The target is S-adenosylmethionine decarboxylase proenzyme from unclassified Candidatus Stahlbacteria.

Target sequence, possibly a single domain: MKLEKILGNHTIVEFYGCLPSIISDSKKVEEAFLEAARLSHARIIDSNFHYFKPYGVSGVVIIAESHFSVHTWPEYNYAAIDFFSCSDVIDVDSALNYLKSVFLPQDVKITHLVRGIVKT

Starting nanobody, numbered sequentially along the chain: EVQLVESGGGLVQPGGSLRLSCAASGFTFSIDIMAWFRQAPGKEREFVAESLRDGETFYGASVVGRFTMSRDDSKNTVYLQMNSLRAEDTAVYYCAAITIGPGGAQTAYWGQGTLVTVSS

Predicted starting complex, target first:
């Protein structure tokens, strides 16, 4: 008898040592996250990315399975990345590997969380 | 064969200056970004500076205002002028050439490194 259900998985990623020319460019960051979502087999619904003068980009890709998000600090060569999904068919590893190839982080830290433990 | 050769490292007193060079050879394709990274003993590799094709430059927060990157296209060489050197600038300095391939993925080519020691 199954008493609990997990509604989502959250992969929290820290990128250190990124190229500032890439993570400060809202168009390049958006293109990278859209391609990462495609490679993960997510169904893209919408996206919104914003450049914060004088530094940094914040953005989100809405997917049918939840969302991917990012905020960058080019002045510290850092990006904070979130992959949140309600489906195990989303290939987060492919998305992550692609983003590594674009942002060229020198160090990566990853935390995995389960979200939405509910009774059934 | 693609090669990057750094030179100009050495021992210098605090407050001194050094100029590093990175000679690139064997590239049959365009280089999108030339960059300098450094790695101190026991630390992660750290972004120092980059130069884009259009001449735009970016600097790490710890070196901005003290280091200047330039290039000589006739010699396929980039330079890092390091002024007002401090003990914390002691590191192996690596040159990188970064190319953007199909799909936006980047490939980095690394030199062997040149040691800079700032010590009284």
């Amino acid at each position: 008898m199954k008493l609990e259900k997990i509604l989502g998985n959250h992969t929290i990623v820290e990128f250190y040592g990124c190229l500032p020319s890439i993570i400060s460019d809202s168009k390049k960051v958006e293109e990278a996250f859209l391609e990462a979502a495609r490679l993960s087999h997510a169904r893209i619904i919408d996206s919104n990315f914003h450049y914060f003068k004088p530094y940094g980009v914040s953005g989100v890709v809405i997917i049918a399975e939840s969302h991917f998000s990012v905020h960058t600090w080019p002045e510290y060569n850092y990006a904070a990345i979130d992959f949140f999904s309600c489906s195990d068919v989303i290939d987060v590893d492919s998305a992550l590997n692609y983003l590594k190839s674009v942002f060229l982080p020198q160090d990566v830290k990853i935390t995995h969380l389960v979200r939405g433990i509910v009774k059934t | 064969e693609v090669q990057l050769v750094e030179s100009g490292g050495g021992l210098v007193q605090p407050g001194g200056s050094l100029r590093l060079s990175c000679a690139a050879s064997g590239f049959t394709f365009s280089i999108d970004i030339m960059a300098w990274f450094r790695q101190a003993p026991g630390k992660e590799r750290e972004f120092v500076a980059e130069s884009l094709r259009d001449g735009e430059t970016f600097y790490g927060a710890s070196v901005v205002g003290r280091f200047t990157m330039s290039r000589d296209d006739s010699k396929n060489t980039v330079y890092l002028q390091m002024n007002s050197l401090r003990a914390e600038d002691t590191a192996v300095y690596y040159c990188a050439a970064i190319t953007i391939g199909p799909g936006g993925a980047q490939t980095a080519y690394w030199g062997q490194g040149t040691l800079v020691t700032v010590s009284s």

All structures and effects described here come from computer predictions, not from measurements.

The first design carries Q106R in the binder's CDR3 and is predicted to bind far worse than the starting nanobody. The original glutamine packs against target V102 and L104, hydrogen bonds to the backbone of V102, and pairs its own backbone with that of target S101. With arginine, the model finds no reliable binding mode. A longer, charged side chain may be hard to fit beside these nonpolar residues. The starting nanobody remains the incumbent, the best design so far.

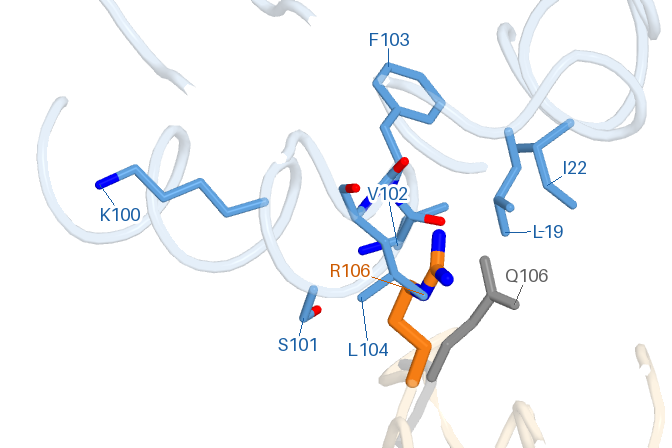
Q106R laid onto the earlier pose, with the old side chain in gray, the new one in orange, and target residues including S101, V102 and L104 in blue. Each close-up shows one of several predicted models, with close polar atoms joined by dashes; the text follows the consensus of the predictions, so the two can differ.

T28I, in CDR1, underperforms in silico and is dropped. Neither threonine nor isoleucine makes lasting contact with the target. Binder I33 picks up packing against target I22, but the contacts do not explain the decline.

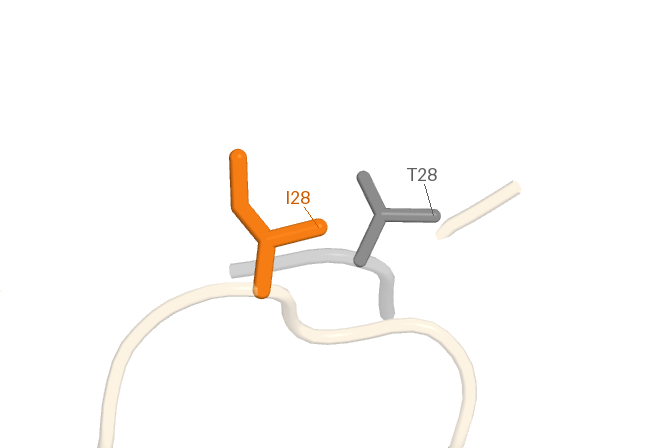
T28I, with no target residue near enough to draw.

The pair L52H/A105T is predicted to weaken binding sharply. In the incumbent, L52 of CDR2 rests against target S21, while A105 of CDR3 only grazes target Y98, S101 and V102. Both replacements are more polar, and the design cannot be placed on the target with confidence. Either mutation could be responsible, and neither is kept.

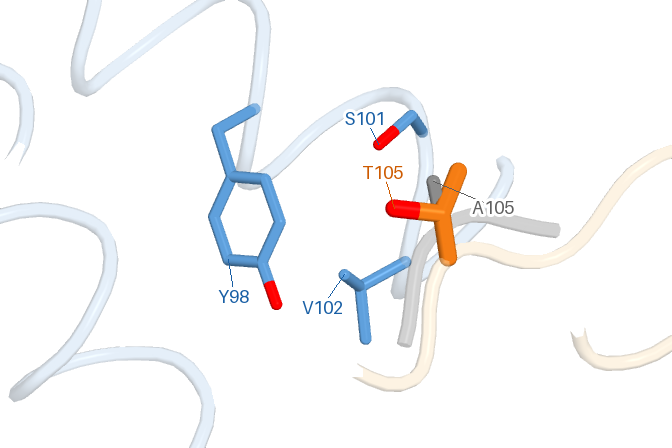
A105T laid onto the earlier pose, beside target Y98, S101 and V102.

G103L/A105I, both in CDR3, is predicted to bind better. Binder position 103 keeps its backbone hydrogen bond to target Y98, and I105 now packs against that tyrosine, which alanine hardly reached. A larger hydrophobic side chain plausibly suits the aromatic ring, though the two mutations share the credit. The gain comes even though binder R45 loses its hydrogen bond to target Q106 and binder I98 loses contact with target L104. This design becomes the incumbent.

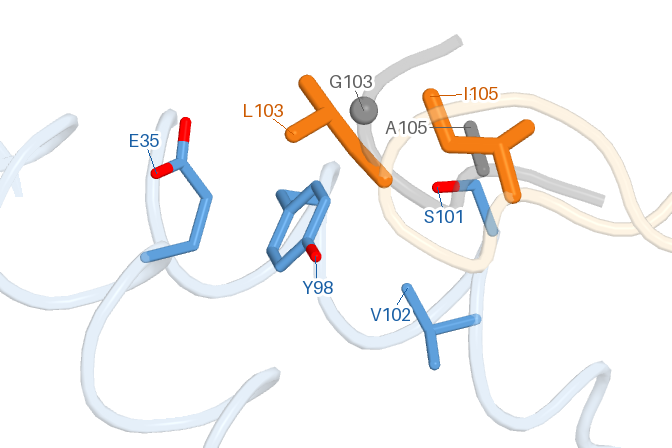
G103L and A105I with target E35, Y98, S101 and V102.

Adding F29S/G104L is predicted to stabilize the complex. Binder position 29, in CDR1, has no steady contact either way. In CDR3, G104 only brushed target S101 and V102, whereas leucine packs against K28, E31 and V102 on the target's helices. Lysine and glutamate have nonpolar stems beneath their charged tips, which a leucine can lie against. Binder I98 also regains its contact with target L104. The new leucine is the likelier contributor, although it is not tested alone, and both mutations are carried forward.

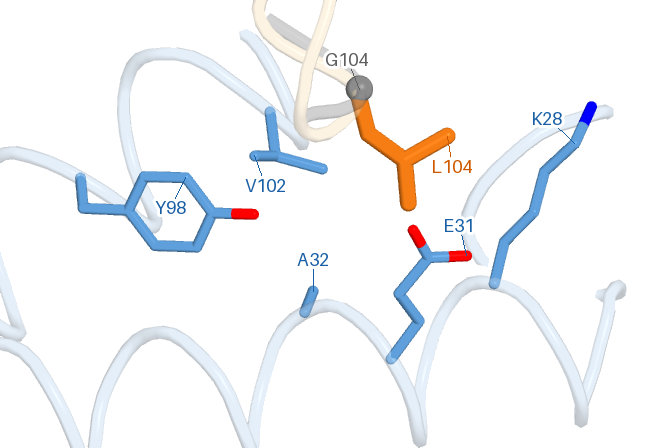
G104L among target K28, E31, A32, Y98 and V102.

With I33V/E50N, the nanobody is predicted to bind much worse, and no dependable pose emerges. In the incumbent, I33 of CDR1 is only lightly in touch with target L19 and S21. E50 of CDR2 does more, packing against target L19, P20 and S21 and hydrogen bonding to both the side chain and backbone of S21. Asparagine is shorter and uncharged, so it may fail to reproduce these bonds, but the valine could also contribute. Both are discarded.

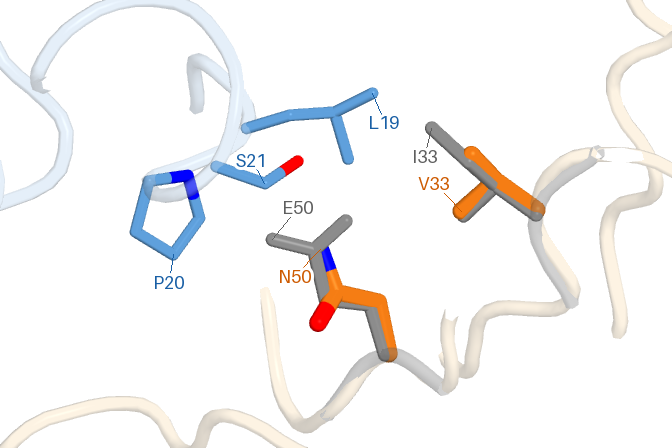
I33V and E50N laid onto the earlier pose, near target L19, P20 and S21.

E50Y/I98L also underperforms badly in silico, again without a trustworthy pose. Tyrosine puts a bulky ring where the binder's carboxylate engaged target S21. In CDR3, leucine shifts the branch point of I98, which packed against L19 and L104 in the target's loops. Either could disturb a close fit, and the incumbent stands.

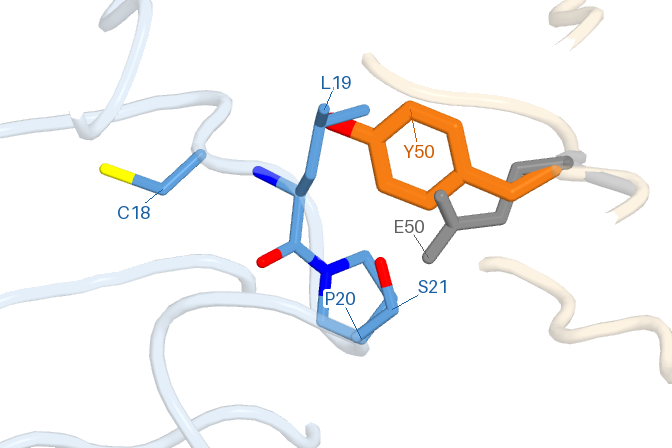
E50Y laid onto the earlier pose, beside target C18, L19, P20 and S21.

On its own, I33T is predicted to destabilize the complex severely. The isoleucine skimmed target L19 and S21, and threonine skims S21 and K28, so little changes directly. However, binder I98 again loses its packing against target L104. This suggests that I33 may support neighboring binder residues in a way a smaller, polar side chain cannot. The isoleucine stays.

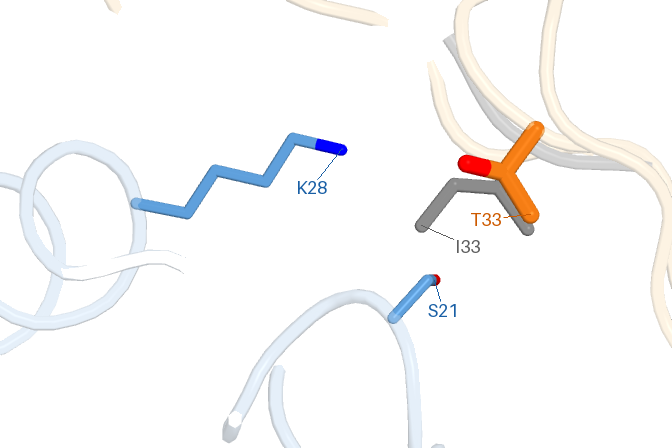
I33T near target S21 and K28, with the old binder laid onto the new pose.

L104P in the binder is predicted to weaken binding greatly. The leucine's packing against target K28, E31 and V102 gives way to glancing contact with Y98 and V102. Binder L103, which in the incumbent now lies against target E35, loses that contact too, and new packing between binder I33 and target I22 does not compensate. Proline probably both lacks the reach and constrains the loop's backbone, and it is not kept.

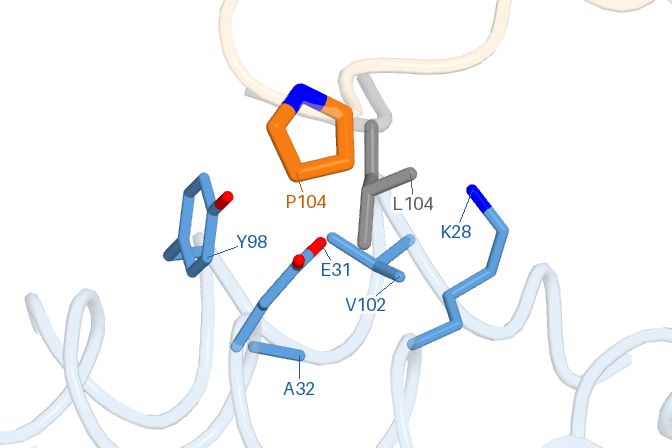
L104P with target K28, E31, A32, Y98 and V102.

The CDR2 mutation L52F is predicted to bind far worse than the incumbent. Leucine packs against target S21, while phenylalanine scarcely meets it despite being larger. The rigid ring may be unable to settle against this small residue, though so modest a change in contacts only partly explains the drop. Leucine is retained.

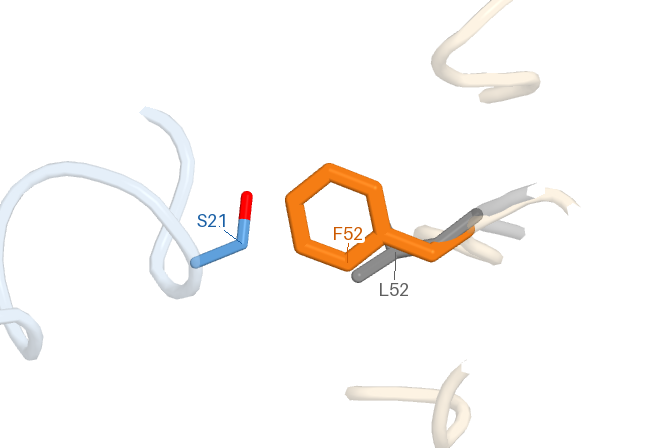
L52F beside target S21.

L103Y/L104Y underperforms in silico by a wide margin. Binder Y103 keeps the backbone hydrogen bond to target Y98 but no longer packs against E35. Binder Y104 still packs against target K28, E31 and V102, and even adds a hydrogen bond to E31. An extra hydrogen bond evidently does not guarantee a better prediction. Adjacent rings may fit these helices less well than the leucines, which remain in place.

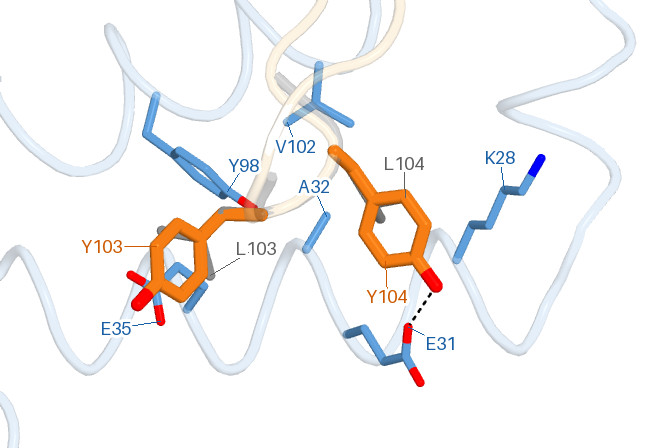
L103Y and L104Y with target K28, E31, A32, E35, Y98 and V102.

F58I/L104I is predicted to bind worse, so it too is set aside. In CDR2, I58 packs against target P20 and S21 as phenylalanine did. Binder I104 keeps the leucine's partners and adds target A32. These contacts offer no clear explanation, although an aromatic ring often stacks well on proline and isoleucine may be a poorer substitute.

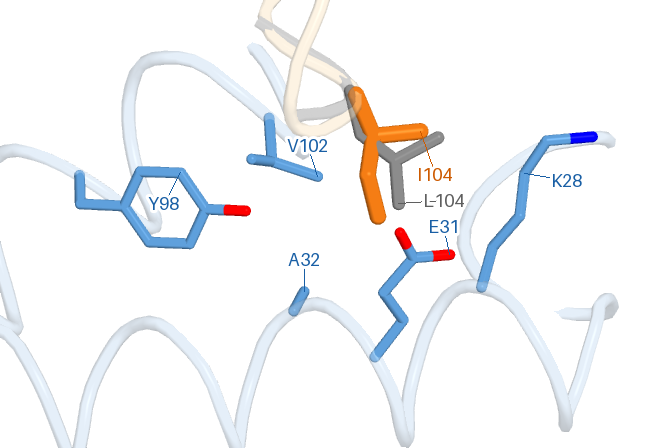
L104I among target K28, E31, A32, Y98 and V102.

F58S/L104P is predicted to destabilize the complex substantially. Serine gives up the ring's packing against target P20 and S21, keeping only a faint touch on P20. Proline just brushes target E31, Y98 and V102, and once more binder L103 leaves target E35 while binder I33 gains target I22. Since L104P alone already causes a large predicted loss, the serine's share is unknown. The incumbent is unchanged.

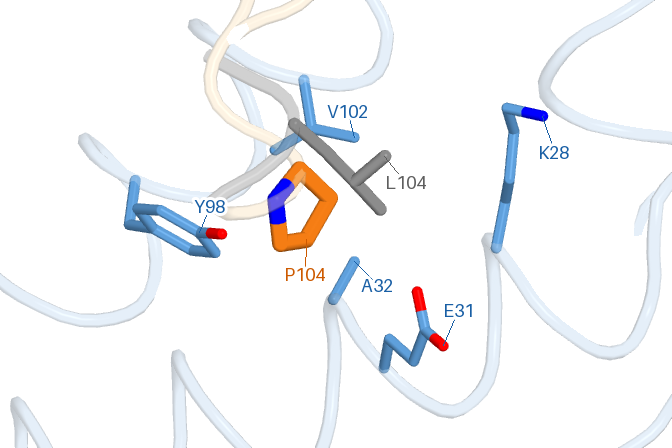
L104P beside target K28, E31, A32, Y98 and V102.

Q106A, in the binder's CDR3, is predicted to strengthen binding. The incumbent's glutamine packs against target I22 and L104 and hydrogen bonds to the backbone of V102. Alanine gives up I22 and that bond, yet keeps the packing against L104 and the backbone pairing with target S101. Together with the arginine result, this suggests that the site prefers a small side chain, and that the glutamine's hydrogen bond may not repay the cost of burying a flexible, polar group. This design is the new incumbent.

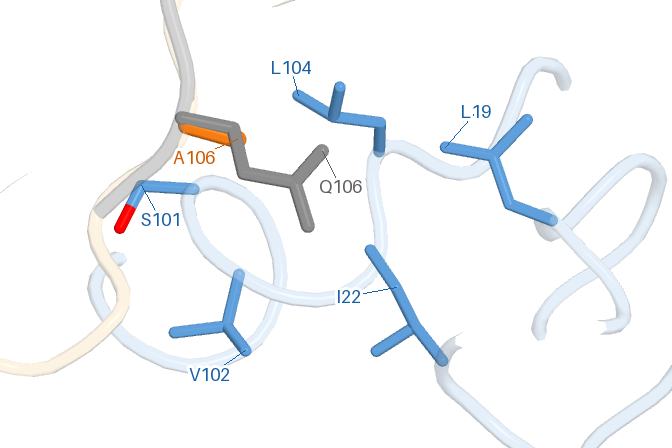
Q106A with target L19, I22, S101, V102 and L104.

For L52Y/L104T, the prediction is far worse binding, and neither mutation is adopted. Binder Y52 packs against target S21 as leucine did. Binder T104 still reaches target K28 and V102 but loses E31. The shorter, polar threonine probably covers this patch less well, though the earlier phenylalanine result makes a ring at position 52 suspect too.

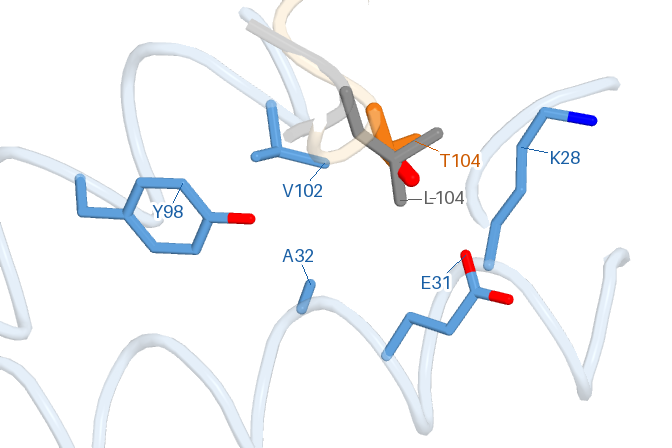
L104T with target K28, E31, A32, Y98 and V102.

E50V/L103Q is predicted to weaken binding drastically, leaving no convincing pose. Valine cannot form the hydrogen bonds that binder E50 makes to target S21, and glutamine puts a polar group where binder L103 packed against target E35. Every replacement of E50 has left the pose uncertain, which points to the glutamate, although each came with a second mutation.

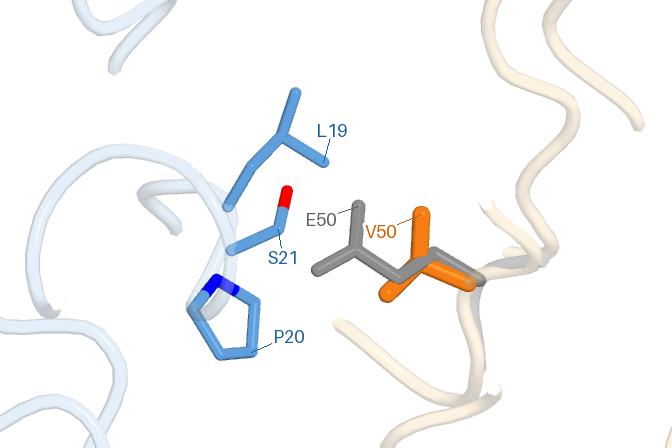
E50V laid onto the earlier pose, next to target L19, P20 and S21.

The best design overall is F29S/G103L/G104L/A105I/Q106A. It is predicted to bind far better than the starting nanobody, with a confidently modelled interface.

Final sequence: EVQLVESGGGLVQPGGSLRLSCAASGFTSSIDIMAWFRQAPGKEREFVAESLRDGETFYGASVVGRFTMSRDDSKNTVYLQMNSLRAEDTAVYYCAAITIGPLLIATAYWGQGTLVTVSS

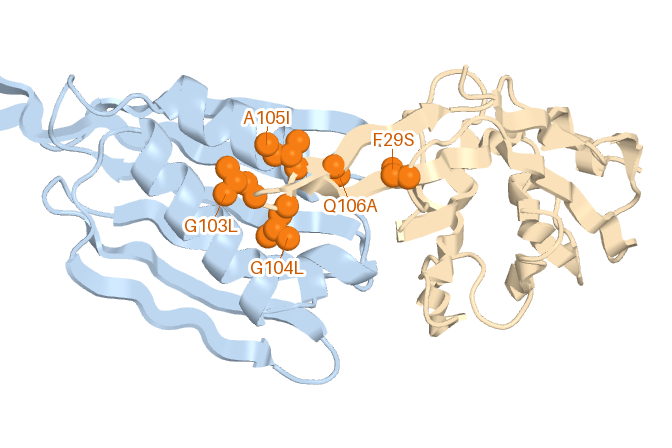
The whole final complex, with the target in pale blue, the binder in pale orange and the side chains that differ from the start as orange spheres.

Against this target, the predictions favor a CDR3 that lays aliphatic side chains along the helices: binder L103 on target E35, binder L104 on target K28, E31 and V102, and binder I105 on target Y98. A small alanine suits binder position 106, and backbone hydrogen bonds from positions 103 and 106 hold the loop to target Y98 and S101.

Around target L19, P20 and S21, they favor keeping the binder's hydrogen-bonding E50, aliphatic L52 and aromatic F58, along with I33 and with I98, which bridges target L19 and L104. The binder's framework completes the interface, with F37 and F47 on target L19, and R45 and W110 at target Q106, though none of these is varied.

The predictions disfavor arginine at binder position 106, proline at 104, phenylalanine at 52 and threonine at 33, as well as isoleucine at 28. On the weaker evidence of paired mutations, they also argue against replacing E50 or putting aromatic or polar side chains at binder positions 103 and 104.